# Designing a nanobody against a Strongyloides transthyretin-like protein

The target is a transthyretin-like family protein from the parasitic nematode Strongyloides, possibly just one domain of it. The site spans several strands, a loop rich in aspartate and the stretch near the C-terminus.

Target sequence: MQSIGVRGILKCGNEPASNVHVKLIDEDRGPDSDDLLDSSYTDHDGKFQLSGHAYELTNIDVELHILHDCNNNGKTCQREWLIRIPEKYISQDREPKKFINLGTLNLEVELEQEDKECK

Starting nanobody: QVKLEESGGGSVQAGGSLRLSCAASGHTSRARSMGWFRQVPGKEREGVARIFLRRGETWYADSVRDRFTISQDNAKNTVYLQMNSLKLEDTAIYYCTLRLSPSSTEESSKDVWGQGTQVTVSS

The two are predicted to dock like this:
Amino acid sequence: MQSIGVRGILKCGNEPASNVHVKLIDEDRGPDSDDLLDSSYTDHDGKFQLSGHAYELTNIDVELHILHDCNNNGKTCQREWLIRIPEKYISQDREPKKFINLGTLNLEVELEQEDKECK
Amino acid sequence: QVKLEESGGGSVQAGGSLRLSCAASGHTSRARSMGWFRQVPGKEREGVARIFLRRGETWYADSVRDRFTISQDNAKNTVYLQMNSLKLEDTAIYYCTLRLSPSSTEESSKDVWGQGTQVTVSS
């Protein structure tokens, strides 16, 4: 049994980034599919908190995906940030012992490895 | 949509080598990894190797570890599977896959599959 908890605050420049879709993904390194551990939207202050667990014998590879439109200039594809969570924050219990606090992230920043989700 | 084109299959004697290629085209914006599955007719597909496109990390099934090497050419959206020291049990249809991350409404990742390429190892 492995679990993870993640929290933080999102901004777009000086404004809170509310209603931003955040997902916690268990990325399988082998043949199995990647699975959604938790999903939510940031609140009016840009805050989010996610937690989830997995029944895997191998170490899970946890990513936080942030799907947003900050500085996206009305484009139909949304920007997606992919943040890998260090293994040391993964608890060997059903419930996470503590939440990793990512602090405040300004979505205006362009990451070299950011993706897009189109639809 | 994404399309995968495999090449490089064929027949080889045991102990020999083959190199498979898989080129991805189309909308690959959500692609996280590419890899290979194989299937012997009448049996379930099994994972062979996978490479994570951004980080370059690799995974191999135990049965092929140390014999097969997966690599990528990011400039060409292409991955390769170098298969060395081939054994009779490596005979199968090899399918290239491209894994997309789960979308906002999906609980699991989605894979795009190629049409498959035959690898035949003879004694």

Residues are numbered sequentially along each chain, without an antibody numbering scheme. All structures and changes in binding come from computation, and none is confirmed by measurement. Each step mutates the best design so far and is compared with it.

## Step 1: E107K

E107K, in CDR3, is predicted to be tolerated. Glutamate and lysine both make a backbone-to-backbone hydrogen bond with target L36. That bond needs no particular side chain, which may be why reversing the charge matters little. The starting design stays.

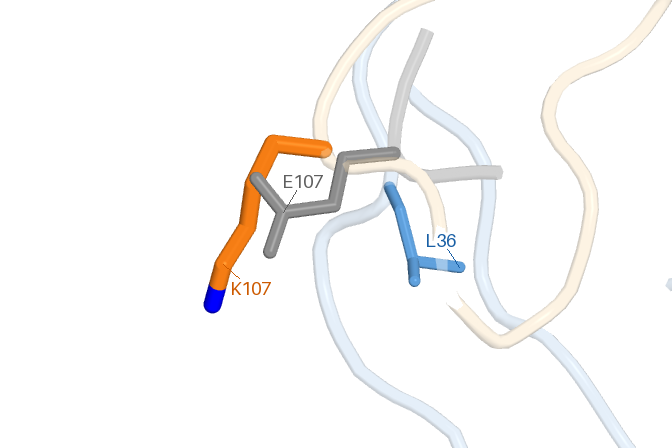
E107K beside target L36, with the old side chain gray, the new one orange and target residues blue. Throughout, dashed lines are the polar contacts of just the one model drawn; the text goes by what most predictions agree on, which may be fewer bonds.

## Step 2: R54Y and S108I

Together, R54Y in CDR2 and S108I in CDR3 are predicted to be damaging. Originally, binder R54 rests against target Q113, while binder S108 grazes target S33, D34 and D35. The mutant cannot be placed reliably and is dropped. Isoleucine may suit this polar patch poorly, but either mutation could be responsible.

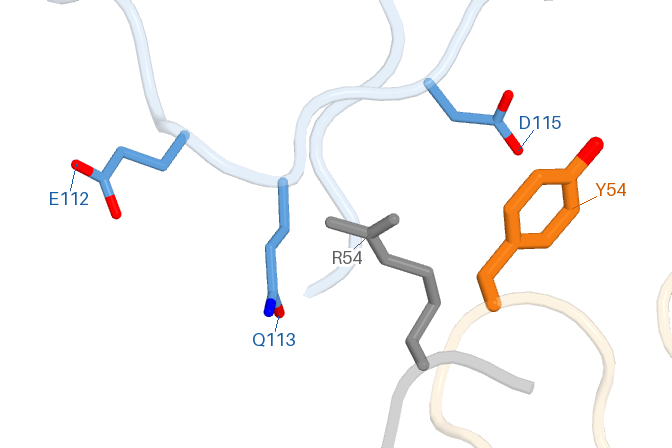
R54Y with target E112, Q113 and D115.

## Step 3: S108D

The prediction for S108D is that it is damaging. The serine lies lightly against target S33, D34 and D35, and with aspartate no trustworthy complex emerges. Placing a carboxylate beside two others probably causes repulsion. Serine is kept.

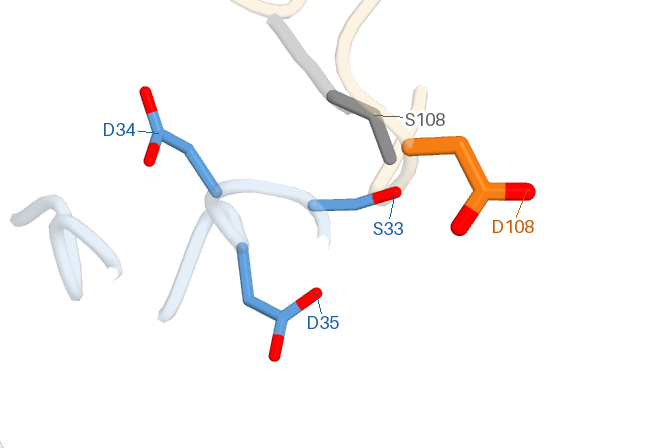
S108D with target S33, D34 and D35.

## Step 4: R54E

R54E is predicted to be tolerated and is not adopted. Arginine leans on target Q113, whereas glutamate only brushes it, so this contact seems to contribute little. That casts some suspicion on S108I in step 2, although tyrosine at binder position 54 is never tested alone.

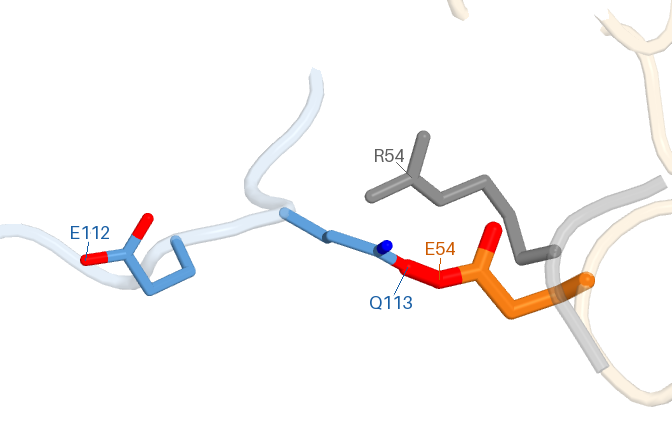
R54E with target E112 and Q113.

## Step 5: E57D and D111E

Combining E57D in CDR2 with D111E in CDR3 is predicted to be advantageous, and both are carried forward. Binder E57 forms salt bridges with target R29 and R84 but sits near the like-charged target D61. The shorter aspartate lies against R29 and keeps that bridge, losing both the R84 bridge and the close approach to D61. Binder position 111 has no lasting target contact in either form.

Elsewhere, binder S104 gains a hydrogen bond to target E117, and binder R99 switches a hydrogen bond from the backbone of target P31 to that of G30. Reduced repulsion or a better-seated CDR3 could explain the gain, but neither mutation can take the credit alone.

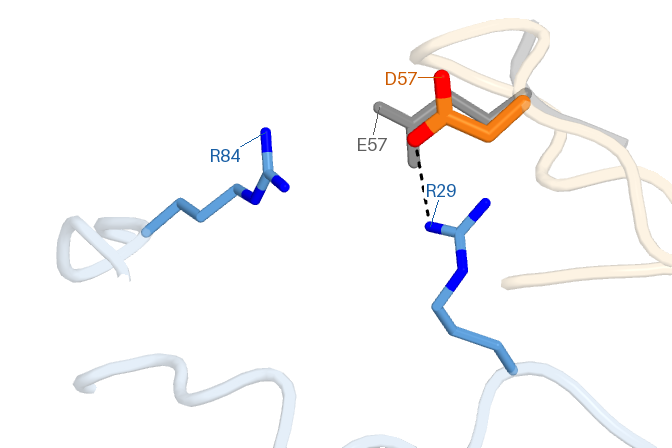
E57D with target R29 and R84.

## Step 6: W59T and S104Y

W59T in CDR2 with S104Y in CDR3 is predicted to be severely damaging. Binder W59 covers target R29, G30 and P31, and binder S104 hydrogen-bonds to target E117 through backbone and side chain. The mutant has no dependable placement and is discarded. Threonine cannot replace a broad ring, and tyrosine may crowd the serine's space, but their effects are not separated.

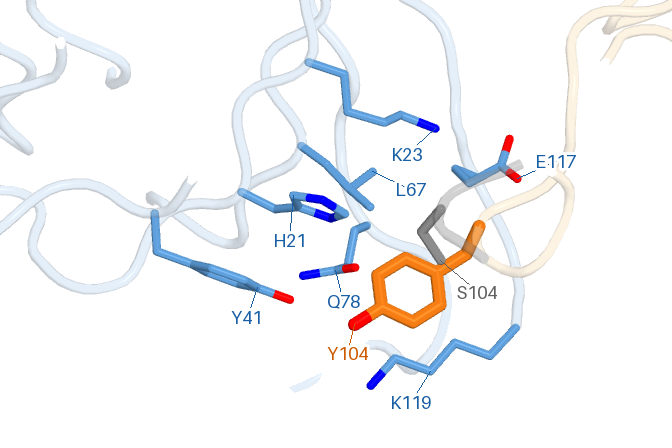
S104Y with target residues including K23, L67 and E117.

## Step 7: T58V

In CDR2, T58V is predicted to be tolerated. Neither threonine nor the similarly shaped valine keeps contact with the target, so the hydroxyl appears dispensable. With nothing gained, threonine stays.

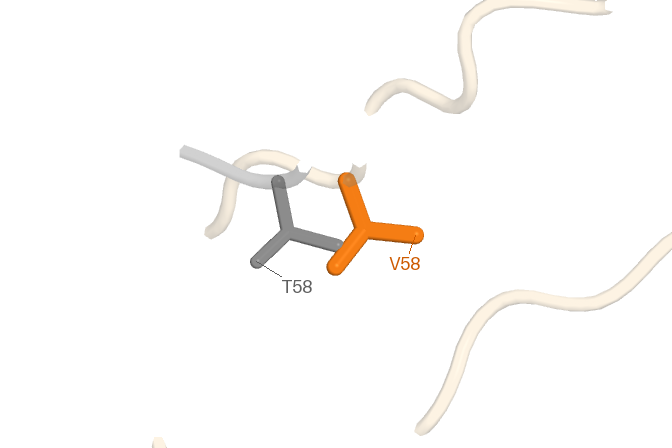
T58V, with no target residue close enough to be drawn.

## Step 8: S29P and R50P

The pairing of S29P in CDR1 and R50P in CDR2 is predicted to be very damaging. Binder S29 has no persistent target contact, while binder R50 hydrogen-bonds to the backbone of target G30. The mutant yields no reliable complex and is rejected. Proline restricts the backbone and cannot donate a hydrogen bond, so either mutation might distort the binding surface.

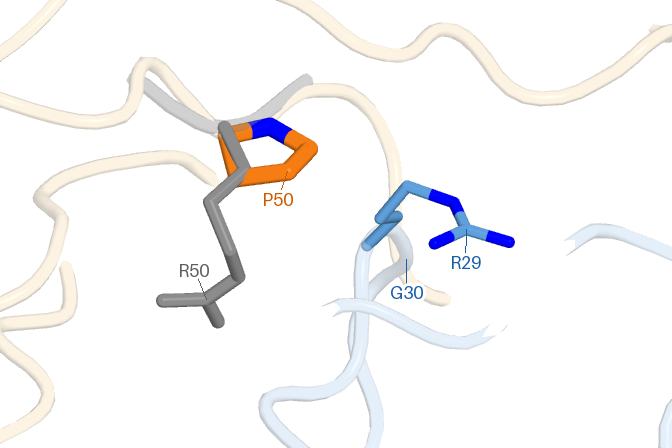
R50P with target R29 and G30.

## Step 9: R50T and F52N

R50T and F52N, both in CDR2, are predicted to be highly damaging together. Beforehand, binder R50 reaches the backbone of target G30 and binder F52 lies across target E27 and R29. Afterward the binding geometry is uncertain. Two short polar residues probably cannot supply the same reach and surface, though their individual shares are unknown. Neither is kept.

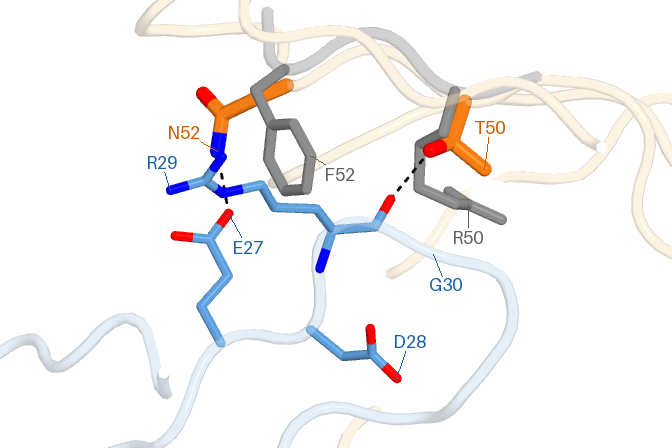
F52N and R50T with target E27, D28, R29 and G30.

## Step 10: S29Y

S29Y is predicted to be advantageous and joins the best design so far. Where serine makes no regular contact, tyrosine settles against target K116 and C118. Neighboring binder R30 also gains a backbone hydrogen bond to target D115. The ring plausibly spans a gap to the target's C-terminal strand, where lysine's hydrocarbon stem and the cysteine offer nonpolar surface.

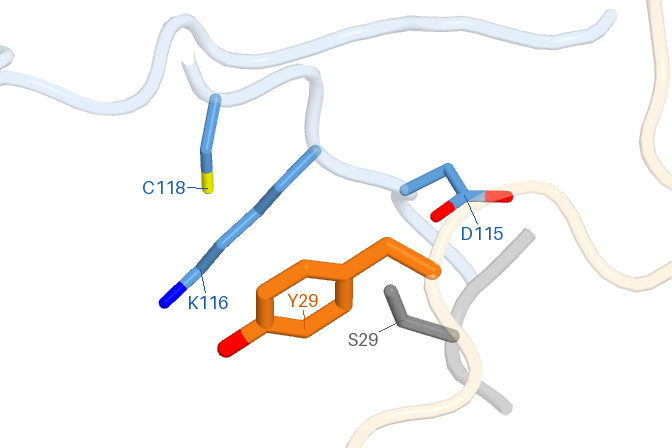
S29Y with target D115, K116 and C118.

## Step 11: S101N

In CDR3, S101N is predicted to be strongly damaging. Serine just grazes target H65. Asparagine brushes H65, E80, L82 and D115 without engaging any firmly, and binder S108 loses its hydrogen bond to target D35. The larger side chain may nudge CDR3 out of place. Serine stays.

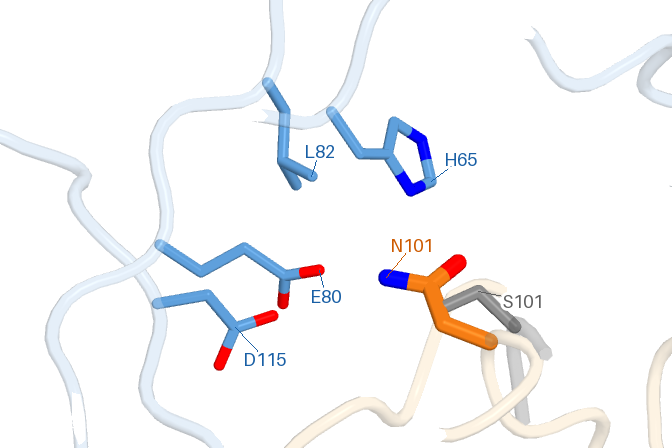
S101N with target H65, E80, L82 and D115.

## Step 12: R30H and S104Y

R30H in CDR1 plus S104Y is predicted to be severely damaging. Before mutation, the backbone of binder R30 bonds to target D115, and binder S104 bonds to target E117. The mutant cannot be positioned with confidence and is dropped. S104Y is shared with step 6, which makes it suspect, but it never appears alone.

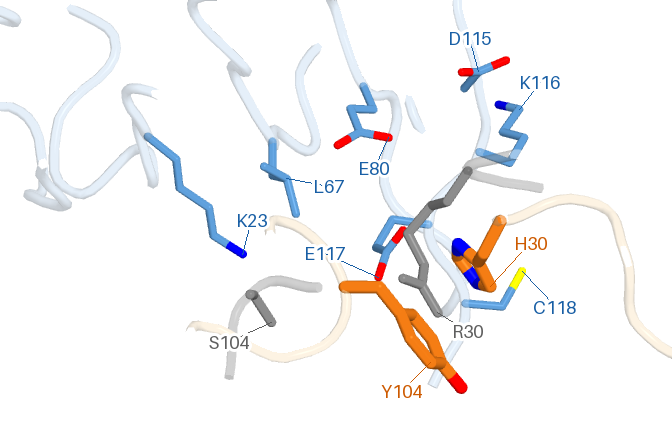
R30H and S104Y with target residues including K23, D115 and E117.

## Step 13: S109T

The CDR3 mutation S109T is predicted to be highly damaging. Serine nestles against target D34 and bonds to its backbone through both its own backbone and its hydroxyl. Threonine keeps the packing and the hydroxyl bond but loses the backbone pairing.

Binder S108 also loses its bond to target D35. Binder R30 trades its bond to target D115 for a salt bridge with target E80 and contact with E117. One extra methyl group apparently shifts the whole fit, and serine is retained.

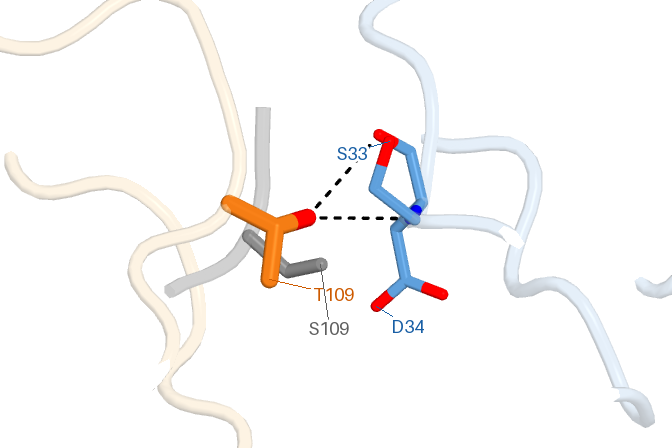
S109T with target S33 and D34.

## Step 14: S109Y

S109Y is predicted to be very damaging and is not kept. The serine's close bonding to target D34 gives way to a complex that cannot be modelled reliably. Together with threonine, this suggests that only a small side chain lets the two backbones meet.

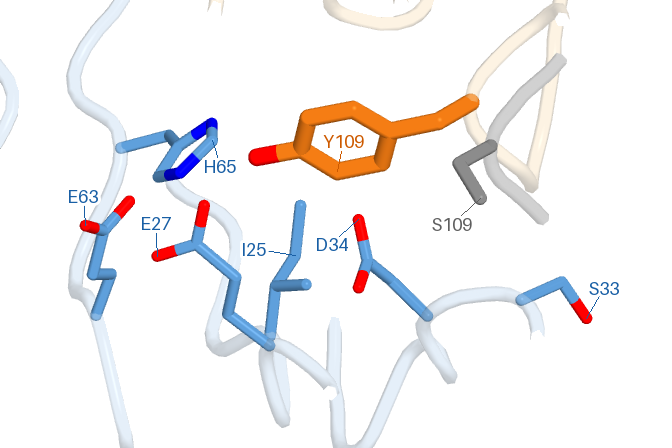
S109Y with target residues including I25, S33, D34 and H65.

## Step 15: S101D

For S101D, the prediction is severe damage. Serine makes only slight contact with target H65, yet aspartate leaves no convincing placement. Nearby target D34 and E80 may repel it, but neutral asparagine also fares badly, so size is the likelier common cause. Serine remains.

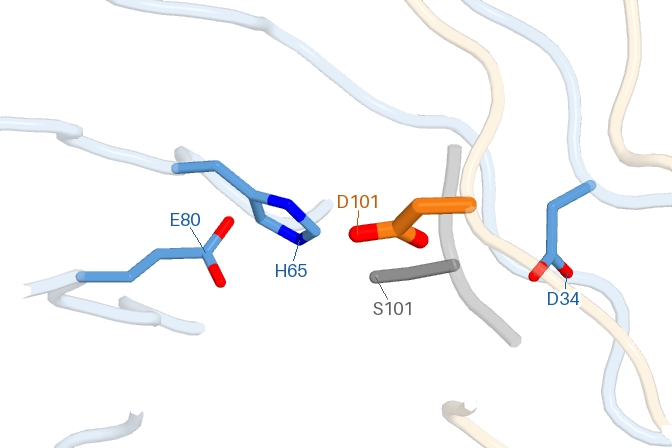
S101D with target D34, H65 and E80.

## Step 16: F52L

F52L is predicted to be tolerated. Phenylalanine contacts target E27 and R29, while leucine keeps only R29. A sizeable hydrophobic side chain seems sufficient without an aromatic ring. The best design so far keeps phenylalanine.

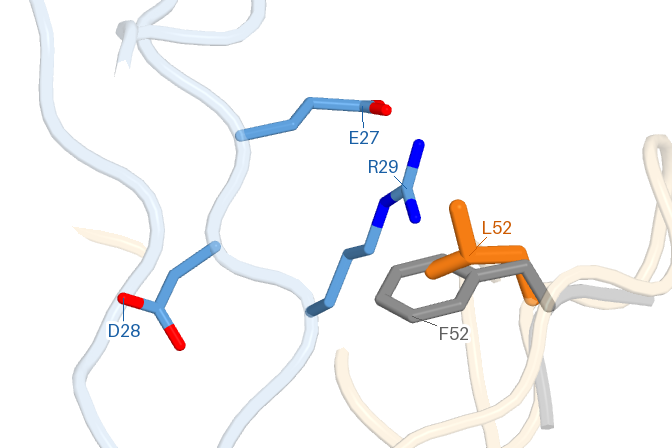
F52L with target E27, D28 and R29.

## Step 17: R30A

R30A is predicted to be strongly damaging and is discarded. The backbone bond from binder position 30 to target D115 disappears. Binder S103 and S104 lose backbone bonds to target K23 and E117 respectively, and binder R55 loses its packing against target R84, although binder P102 gains contact with target D34.

Alanine has the same backbone groups as arginine, so the lost bond alone does not explain this. The arginine may help position the nanobody on this acidic surface.

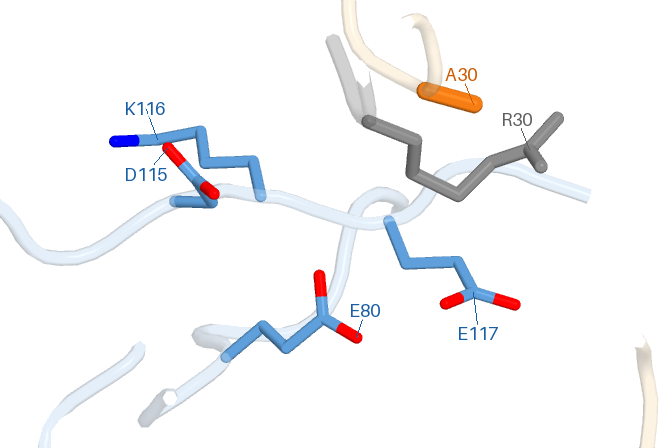
R30A with target E80, D115, K116 and E117.

## Step 18: D57E

Restoring glutamate with D57E is predicted to be tolerated. It keeps the salt bridge to target R29 and regains one to target R84, while binder R55 loses its bridge to target D61. These changes may cancel. Either acid suits this background, so the gain in step 5 cannot simply be assigned to aspartate. D57 stays.

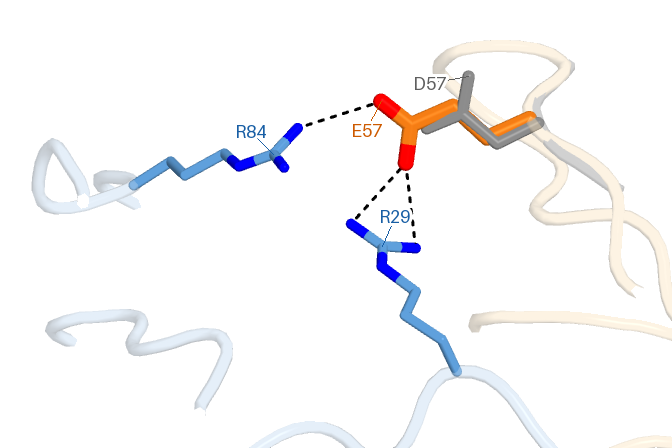
D57E with target R29 and R84.

## The resulting design

The best design overall carries S29Y, E57D and D111E. It is predicted to be much better than the start, with moderate confidence in the modelled interface.

Final sequence: QVKLEESGGGSVQAGGSLRLSCAASGHTYRARSMGWFRQVPGKEREGVARIFLRRGDTWYADSVRDRFTISQDNAKNTVYLQMNSLKLEDTAIYYCTLRLSPSSTEESSKEVWGQGTQVTVSS

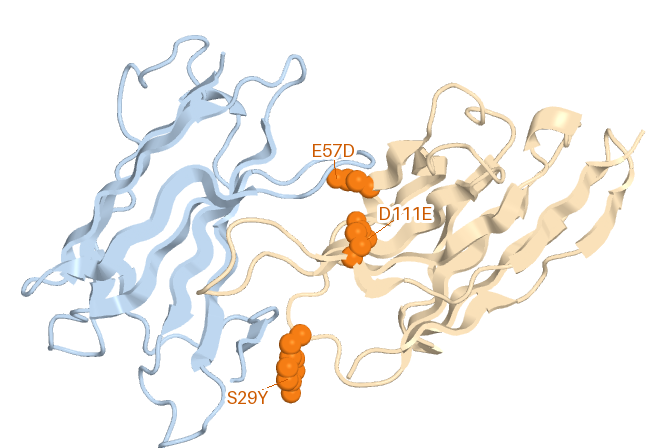
The final complex, with the target pale blue, the binder pale orange and the side chains that differ from the start as orange spheres.

## What this target wants

The predictions favor a CDR3 that hydrogen-bonds closely to target K23, D34, D35, L36 and E117. Small serines suit binder positions 101, 108 and 109, and possibly 104. Around the target's loop from E27 to D34, the modelled interface uses binder W59 and F37 for packing, phenylalanine or leucine at 52, an acid at 57 facing target R29, and binder R99 for hydrogen bonds and a salt bridge to target D34. At the target's C-terminal end, the predictions favor binder tyrosine at 29 and arginine at 30.

Binder positions 54, 58 and 107 each accept a single mutation with little predicted effect. The predictions argue against larger side chains at 101 and 109, aspartate at 108 and alanine at 30. They also suggest caution with prolines at 29 and 50 and with shrinking R50 or W59, though that evidence comes only from paired mutations.